A nanobody against the active-site face of thioredoxin

How does a binder hold on to a surface made largely of loops, where a tryptophan ring, a few small side chains and exposed backbone offer most of the grip? Greasy groups need covering, while any polar group that loses its water needs a new partner. That is the problem posed by our target, a thioredoxin from the Dictyosteliales. The structures and outcomes we discuss are all model predictions, and none has been checked by experiment.

The target sequence is: MTFSEPQNTTEYNQIFASADVAIVYLTATWCGPCRAIAPVFSRLANENPEIAFIKVDVDKCHDLPLASSVTGVPTFVAFRTKVEVDRKTGASPAAIEGLIKLLK

The starting nanobody is: QVKLQESGGGLVQPGGSLRLSCASSVPLTPDYTLGWYRQAPGKQRELVAGITSSGGTSYADSVKGRFTISRDDAKNTVFLQMNSLTTEDTAVYYCNAIRYGPDVDWNYWGQGTQVTVSS

Here is the predicted structure of the unmutated complex.
């Protein structure tokens, strides 16, 4: 299982540095749609252990450029070898599934 | 794209007052919750005050009774009146707007304005 929830930008950078394939989930505590999709994100992380699933709170990691650059949450960003390959905004299980397919 | 621009910061002596303004590039409709945050060097950014479209306000304990948030939707502007300032209030102050939607919530920040309280 490669689900993680860094509490600050330093922890994020350490986790991201060791990940070849990742989906970064940008979320916030004030975000209702984020609460709805969070269980789906966790389930898909368990089902796809080869992908790093990283849950990032945009307020806790506000100095992270990726977190500060998004205006909509939830946003899911797919990375391969540290390069963004796609992103999806909105609480859609199908969107996350699509990112997983792209990374496999 | 919502753009927020803060103004009204500056240097003030302890006990003094400042009024911050934040202009929005779009109407601040009933869907927006507005706020002011601040960040001192080496510290985490913290909520100072918030105001809903219905006028409900909230304040950090450290500023209650001294700071007042208000909004003027006709001018697309939110304000922070800061009274009885102390050196602990020195920070960059950021305007924030959140619009709640059914499957996405939108979050916008200004670039910040410096407030320095120094004798």
């Amino acid at each position: 299982m490669t689900f993680s929830e860094p509490q600050n930008t330093t922890e994020y950078n350490q986790i991201f540095a060791s990940a070849d394939v990742a989906i970064v989930y940008l979320t916030a505590t004030w975000c209702g749609p984020c609460r709805a999709i969070a269980p789906v994100f966790s389930r898909l992380a368990n089902e796809n252990p080869e992908i790093a699933f990283i849950k990032v709170d945009v307020d806790k990691c506000h100095d992270l450029p990726l977190a500060s650059s998004v205006t909509g949450v939830p946003t899911f960003v797919a990375f391969r070898t540290k390069v963004e390959v796609d992103r999806k905004t909105g609480a859609s299980p199908a969107a996350i599934e699509g990112l997983i397919k792209l990374l496999k | 794209q919502v753009k927020l621009q803060e103004s009204g910061g500056g240097l003030v002596q302890p006990g003094g007052s400042l009024r911050l303004s934040c202009a929005s590039s779009v109407p601040l409709t009933p869907d927006y919750t507005l706020g002011w945050y601040r960040q001192a060097p080496g510290k985490q950014r913290e909520l100072v005050a918030g105001i809903t479209s219905s006028g409900g306000t909230s304040y950090a304990d450290s500023v209650k009774g001294r700071f007042t948030i208000s909004r003027d939707d006709a001018k697309n502007t939110v304000f922070l009146q800061m009274n009885s300032l102390t050196t602990e209030d020195t920070a960059v102050y950021y305007c924030n707007a959140i619009r709640y939607g059914p499957d996405v919530d939108w979050n916008y920040w200004g670039q910040g304005t410096q407030v320095t309280v120094s004798s």

We number each chain sequentially, without an antibody numbering scheme. The binder works mainly through its CDR3 loop, which lies against the target's W30, C31 and P33 and makes backbone hydrogen bonds with the target's T71, V73 and A91. Each mutant is made from the best design so far, which we call the baseline, and compared with it.

We begin with D to G at position 105 in CDR3. The aspartate rests against the target's W30, C31 and P33, hydrogen-bonds to the backbone of G32, and pairs backbone to backbone with V73. It is through this edit that the binder is modified, and its predicted affinity holds steady, so the baseline stays. Glycine keeps only the V73 bond, suggesting that the aspartate's contacts roughly pay for the cost of shielding its charge from water.

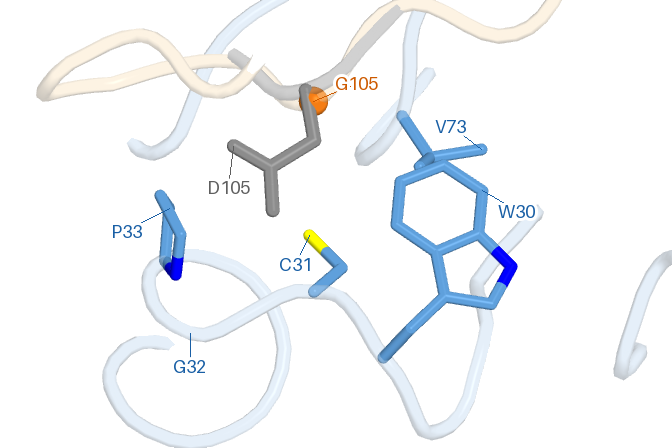
D to G at position 105 beside the target's W30, C31, G32, P33 and V73, with the old side chain gray, the new one orange and target residues blue. Dashes in these pictures mark polar contacts in a single prediction; the discussion ignores those that don't recur across predictions.

Now take D to W at position 105 together with Y to L at position 108, where the tyrosine touches the target's T71. As a variant of the baseline, this pair is a weaker predicted binder, and we drop it. No reliable bound structure emerges. Tryptophan may be too bulky, but we cannot separate the edits.

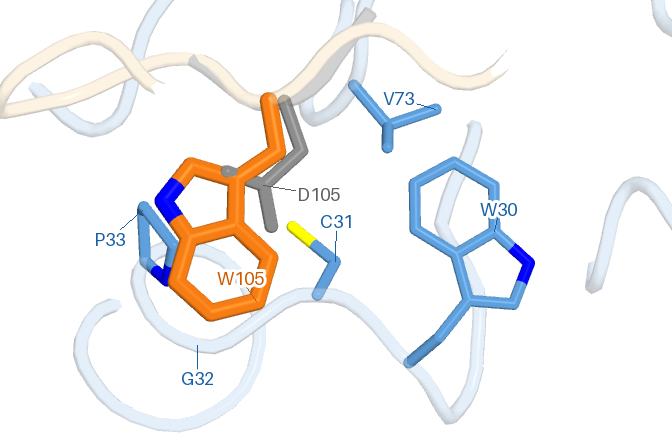
D to W at position 105, with the target's W30, C31, G32, P33 and V73.

Next is I to L at position 98, where the CDR3 isoleucine leans on the target's W30. Benchmarked against the baseline, the mutant ranks about equally for predicted binding and is not kept. Leucine still meets W30, and the binder's V104 picks up the target's V73. Either hydrocarbon shape seems to suit the ring.

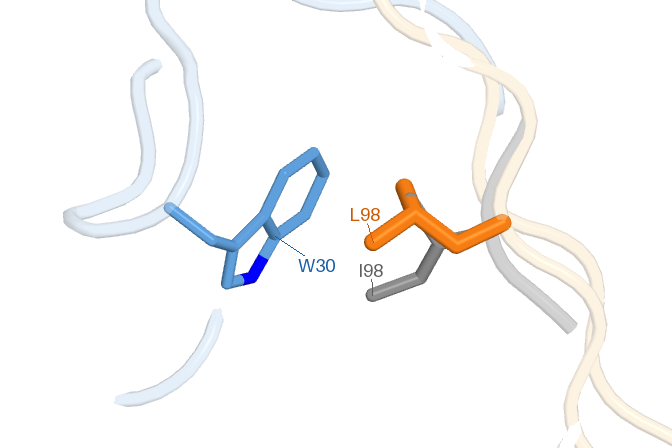
I to L at position 98, with the target's W30.

Consider N to K at position 107 in CDR3. The asparagine lies against the target's W30 and shares a backbone hydrogen bond with T71. So here's the deal with this mutant: it is predicted to bind worse, and we leave it. Its placement on the target is uncertain, so contacts cannot tell us why.

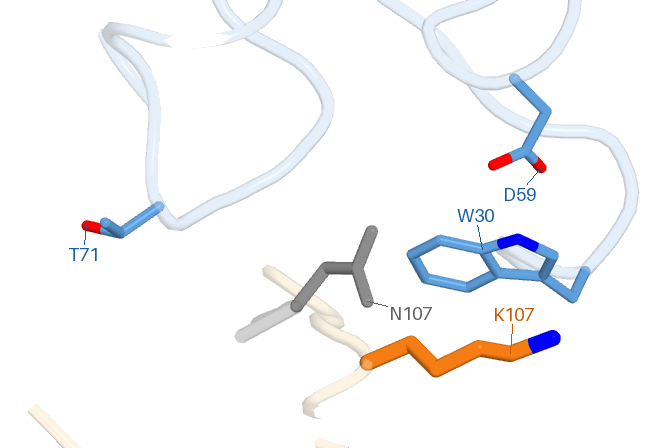
N to K at position 107, with the target's W30, D59 and T71.

We return to the isoleucine against the target's W30 for I to G at position 98. With this edit, the computed affinity falls, and isoleucine stays. There is no dependable structure, but since leucine is tolerated, the likely cost is the lost hydrophobic cover on the ring.

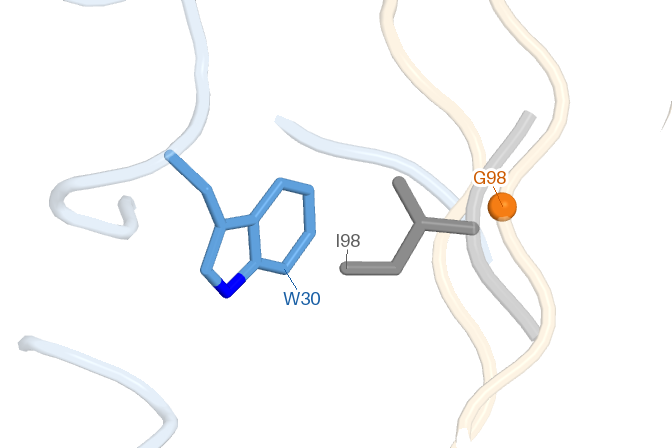
I to G at position 98, with the target's W30.

Then comes D to A at position 105, replacing the aspartate that touches the target's W30, C31, G32, P33 and V73. Through this edit, the binder's predicted affinity rises, and we have a new baseline. Alanine keeps the W30 and C31 contacts and the V73 backbone bond, while the binder's V104 trades the target's T89 for V73. A methyl group plausibly supplies the packing that glycine lacks without burying a charge.

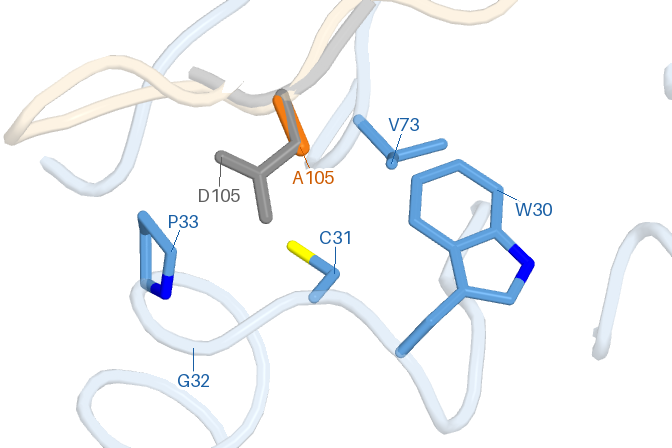
D to A at position 105, with the target's W30, C31, G32, P33 and V73.

Our next edit is Y to I at position 100, a CDR3 tyrosine that rests on the target's W30 in this baseline. As a variant, it is predicted to be about equally effective, and tyrosine stays. Isoleucine only grazes W30 and P33, and the binder's V104 switches back from V73 to T89. The tyrosine's packing apparently adds little.

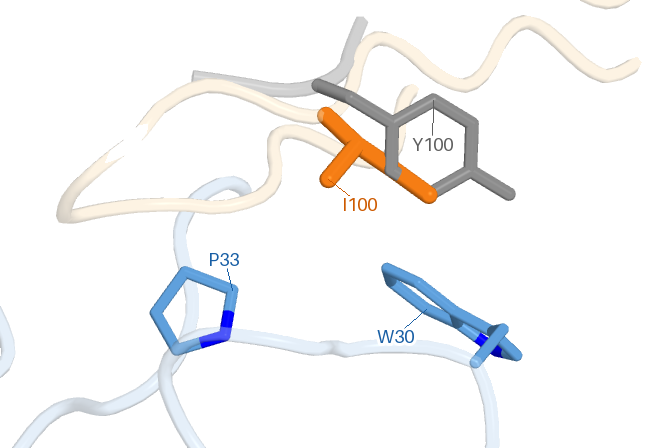
Y to I at position 100, with the target's W30 and P33.

Now V to L at position 104, where the CDR3 valine sits against the target's G72 and V73. Benchmarked against the baseline, this mutant ranks lower for predicted binding and is set aside. Leucine loses both contacts and meets G90 instead. The longer side chain probably cannot settle where valine does.

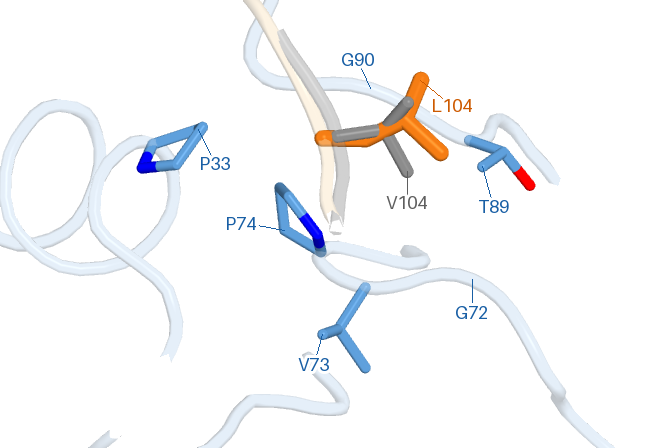
V to L at position 104, with the target's P33, G72, V73, P74, T89 and G90.

Take N to R at position 107, again replacing the asparagine that meets the target's W30 and T71. Here's the deal: the mutant is predicted to bind better, and it becomes the baseline. Arginine keeps both interactions and adds a salt bridge to the target's D59. Lysine's result shows that charge alone is not enough, so arginine's longer reach and flat, hydrogen-bonding tip are probably what count.

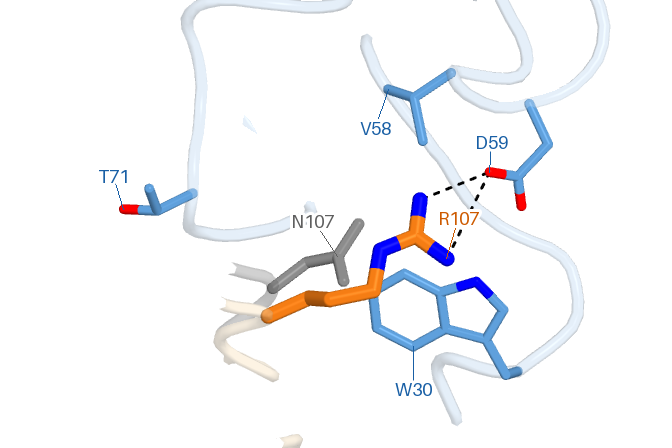
N to R at position 107, with the target's W30, V58, D59 and T71.

We move to CDR1 for T to D at position 33 of the binder, a threonine with no lasting target contact. With this edit, predicted affinity stays about where it was, as does the baseline. Aspartate makes no steady contact either, which probably explains the indifference.

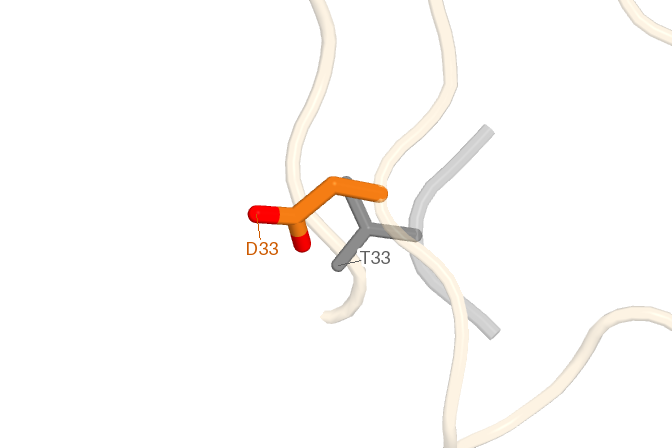
T to D at position 33 of the binder, with no target residue near enough to draw.

We revisit Y to I at position 100, now with the binder's R107 present and the tyrosine only brushing the target's W30. The binder comes through this edit with much the same computed affinity, so tyrosine remains. Isoleucine skims W30, G32 and P33, and the binder's V104 again swaps V73 for T89. One light contact seems as good as another.

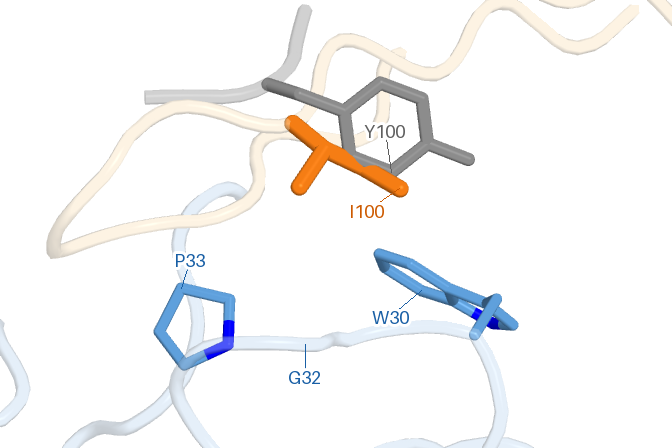
Y to I at position 100, with the target's W30, G32 and P33.

Next we pair Y to W at position 32 in CDR1 with G to L at position 101 in CDR3. The tyrosine has no steady target contact, and the glycine just grazes the target's P33. As a variant of the baseline, this is a stronger predicted binder, and both edits carry forward. Neither new residue adds contact. Elsewhere, the binder's Y100 gains a hydrogen bond to the backbone of W30, its W106 reaches T89, and its Y108 leaves T71. The loop may be settling differently, though we cannot credit either edit alone.

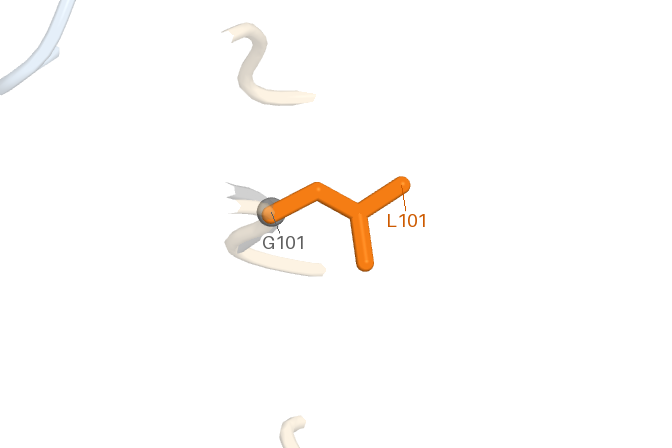
G to L at position 101, with no target residue near enough to draw.

The next mutant combines G to R at position 55, Y to H at position 100, A to I at position 105 and R to M at position 107. The glycine, in CDR2, makes no steady contact. The other three all touch the target's W30, with alanine also meeting C31 and V73, and arginine D59 and T71. Benchmarked against the baseline, it ranks far lower for predicted binding and is discarded. R55 and H100 have no steady partner, I105 extends to the target's P33, and M107 gains packing on V70 and T71 but has no salt bridge. Crowding at 105 and the lost charge pair are both plausible causes.

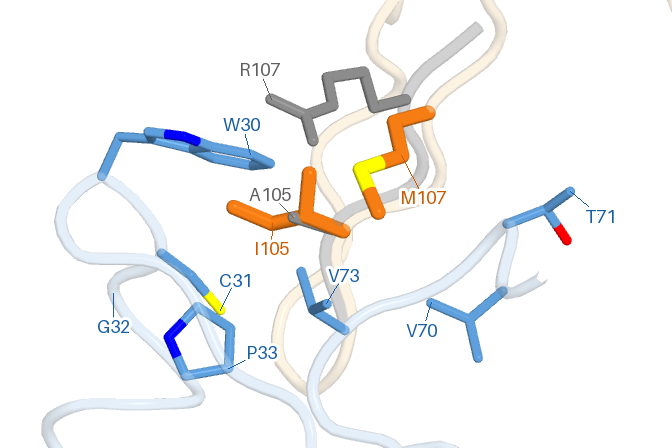
A to I at position 105 and R to M at position 107, with the target's W30, C31, G32, P33, V70, T71 and V73.

Now we have V to I at position 104 with A to L at position 105. The valine touches the target's G72 and V73, and the alanine W30, C31 and V73. The deal with this mutant is that predicted binding is far worse, so we keep neither edit. I104 holds G72 but exchanges V73 for T89 and G90, L105 extends to P33, and the binder's Y100 loses its hydrogen bond. The added bulk may displace the loop.

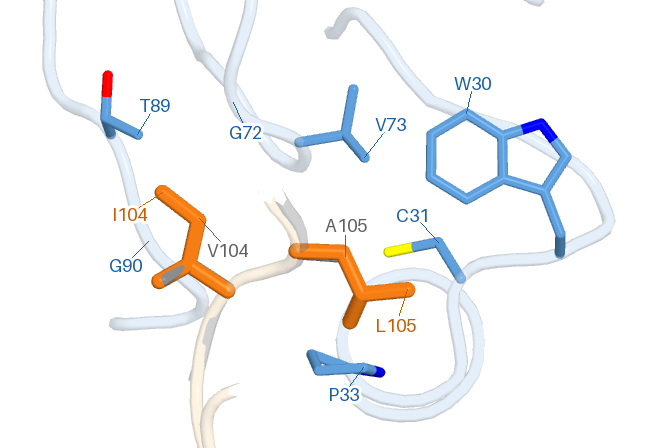
V to I at position 104 and A to L at position 105, with the target's W30, C31, P33, G72, V73, T89 and G90.

What about A to L at position 105 alone, replacing the methyl against the target's W30 and C31? With this edit, predicted affinity falls steeply, and alanine stays. Leucine keeps the V73 backbone bond and adds P33, but the binder's V104 now touches G90 and its Y100 again loses the hydrogen bond. This edit is enough for a large loss, probably because the space is too tight for leucine. More contact need not mean a better fit.

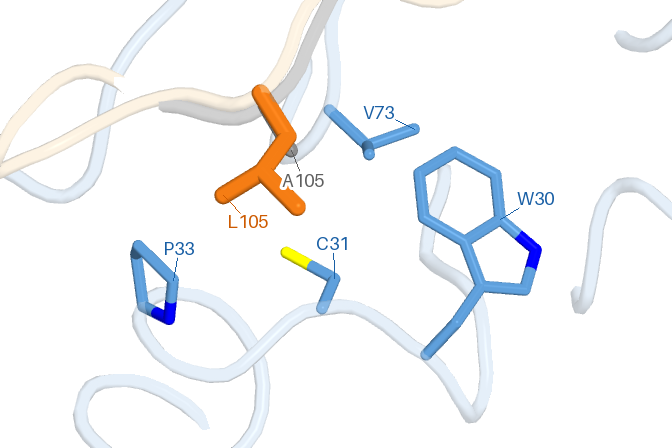
A to L at position 105, with the target's W30, C31, P33 and V73.

Another mutant brings L to I at position 101, D to L at position 103, A to F at position 105 and R to F at position 107. The leucine brushes the target's P33, the aspartate's backbone bonds to A91, and the alanine and arginine meet W30 along with C31 and D59 respectively. Through these edits, computed affinity drops sharply, and the baseline stands. No trustworthy structure results. Bulk at 105 and removal of the salt bridge are suspects, but neither is isolated.

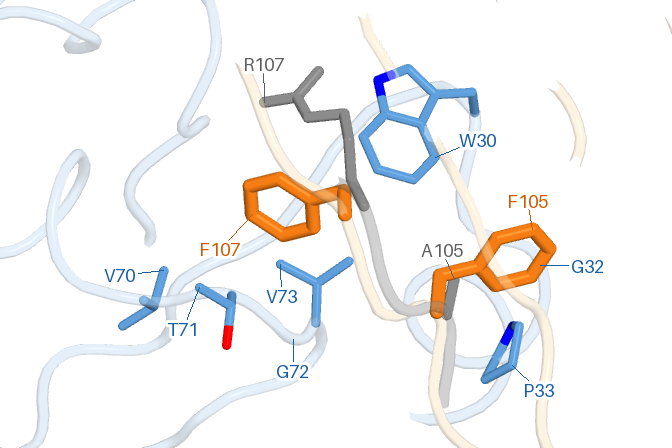
A to F at position 105 and R to F at position 107, with the target's W30, G32, P33, V70, T71, G72 and V73.

Then take D to Y at position 103 with R to T at position 107. Their backbones bond to the target's A91 and T71 respectively, and the arginine also engages W30 and D59. As a variant of the baseline, this is a far weaker predicted binder, and we pass over it. Both backbone bonds survive and threonine packs against W30 and T71, but the salt bridge and the hydrogen bond from the binder's Y100 are gone. Losing D59 is a likely cause, although the tyrosine at 103 may contribute.

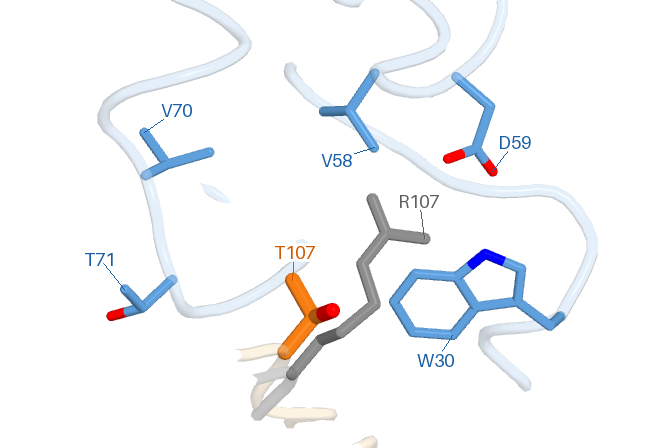
R to T at position 107, with the target's W30, V58, D59, V70 and T71.

Now consider S to G at position 53 and G to R at position 56 in CDR2, with R to L at position 99 and Y to H at position 100 in CDR3. Only the tyrosine steadily touches the target, packing on W30 and bonding to its backbone. Benchmarked against the baseline, this mutant ranks higher for predicted binding, and all four edits are kept. Histidine merely grazes W30 and the others still make no lasting contact, so the contacts do not explain the gain. Evidently the tyrosine's hydrogen bond is dispensable here.

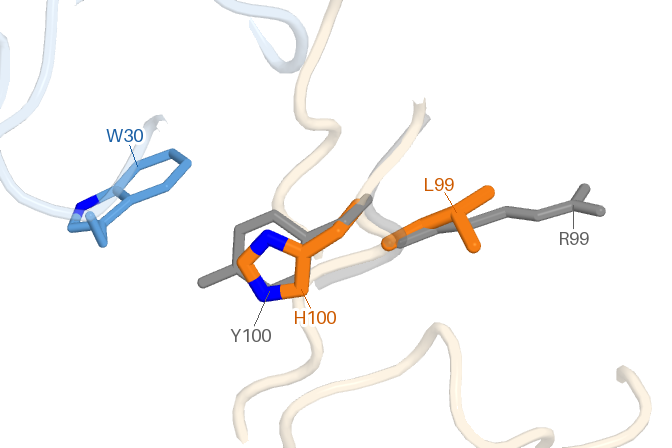
R to L at position 99 and Y to H at position 100, with the target's W30.

That mutant is the best design overall, with a confidently modelled interface and far better predicted binding than the start. It carries W32, G53, R56, L99, H100, L101, A105 and R107.

Its sequence is: QVKLQESGGGLVQPGGSLRLSCASSVPLTPDWTLGWYRQAPGKQRELVAGITGSGRTSYADSVKGRFTISRDDAKNTVFLQMNSLTTEDTAVYYCNAILHLPDVAWRYWGQGTQVTVSS

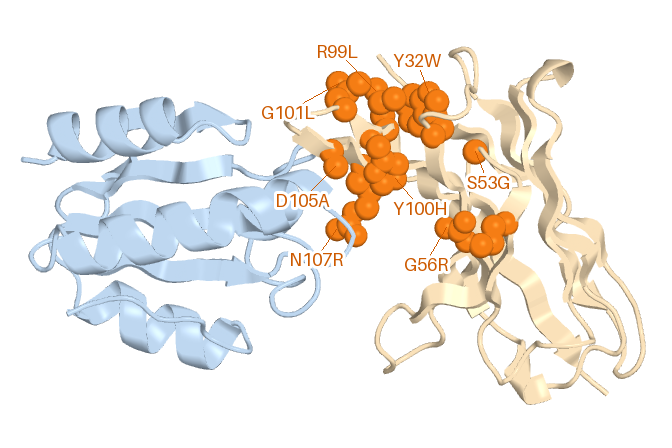
The whole final complex, with the target pale blue, the binder pale orange and side chains that differ from the start as orange spheres.

So what does this target want? The predictions favor a CDR3 whose backbone at positions 103, 105 and 107 hydrogen-bonds to the target's A91, V73 and T71, and whose side chains gather around the target's W30. At binder position 98 they favor isoleucine or leucine against that ring, at 104 a compact valine against G72 and V73, at 105 an alanine against W30 and C31, and at 107 an arginine that both touches W30 and reaches D59. The binder's W106 lies across the target's T71, G72 and T89, and its framework Q44 touches H62, though neither is varied here. Position 100 appears more forgiving.

The predictions argue against glycine at 98, leucine at 104, lysine at 107 and, most strongly, bulk such as leucine at 105. Giving up the arginine at 107 also accompanies large predicted losses, though always alongside other edits. In these models, the site rewards side chains that fit closely and a charge that can reach its partner.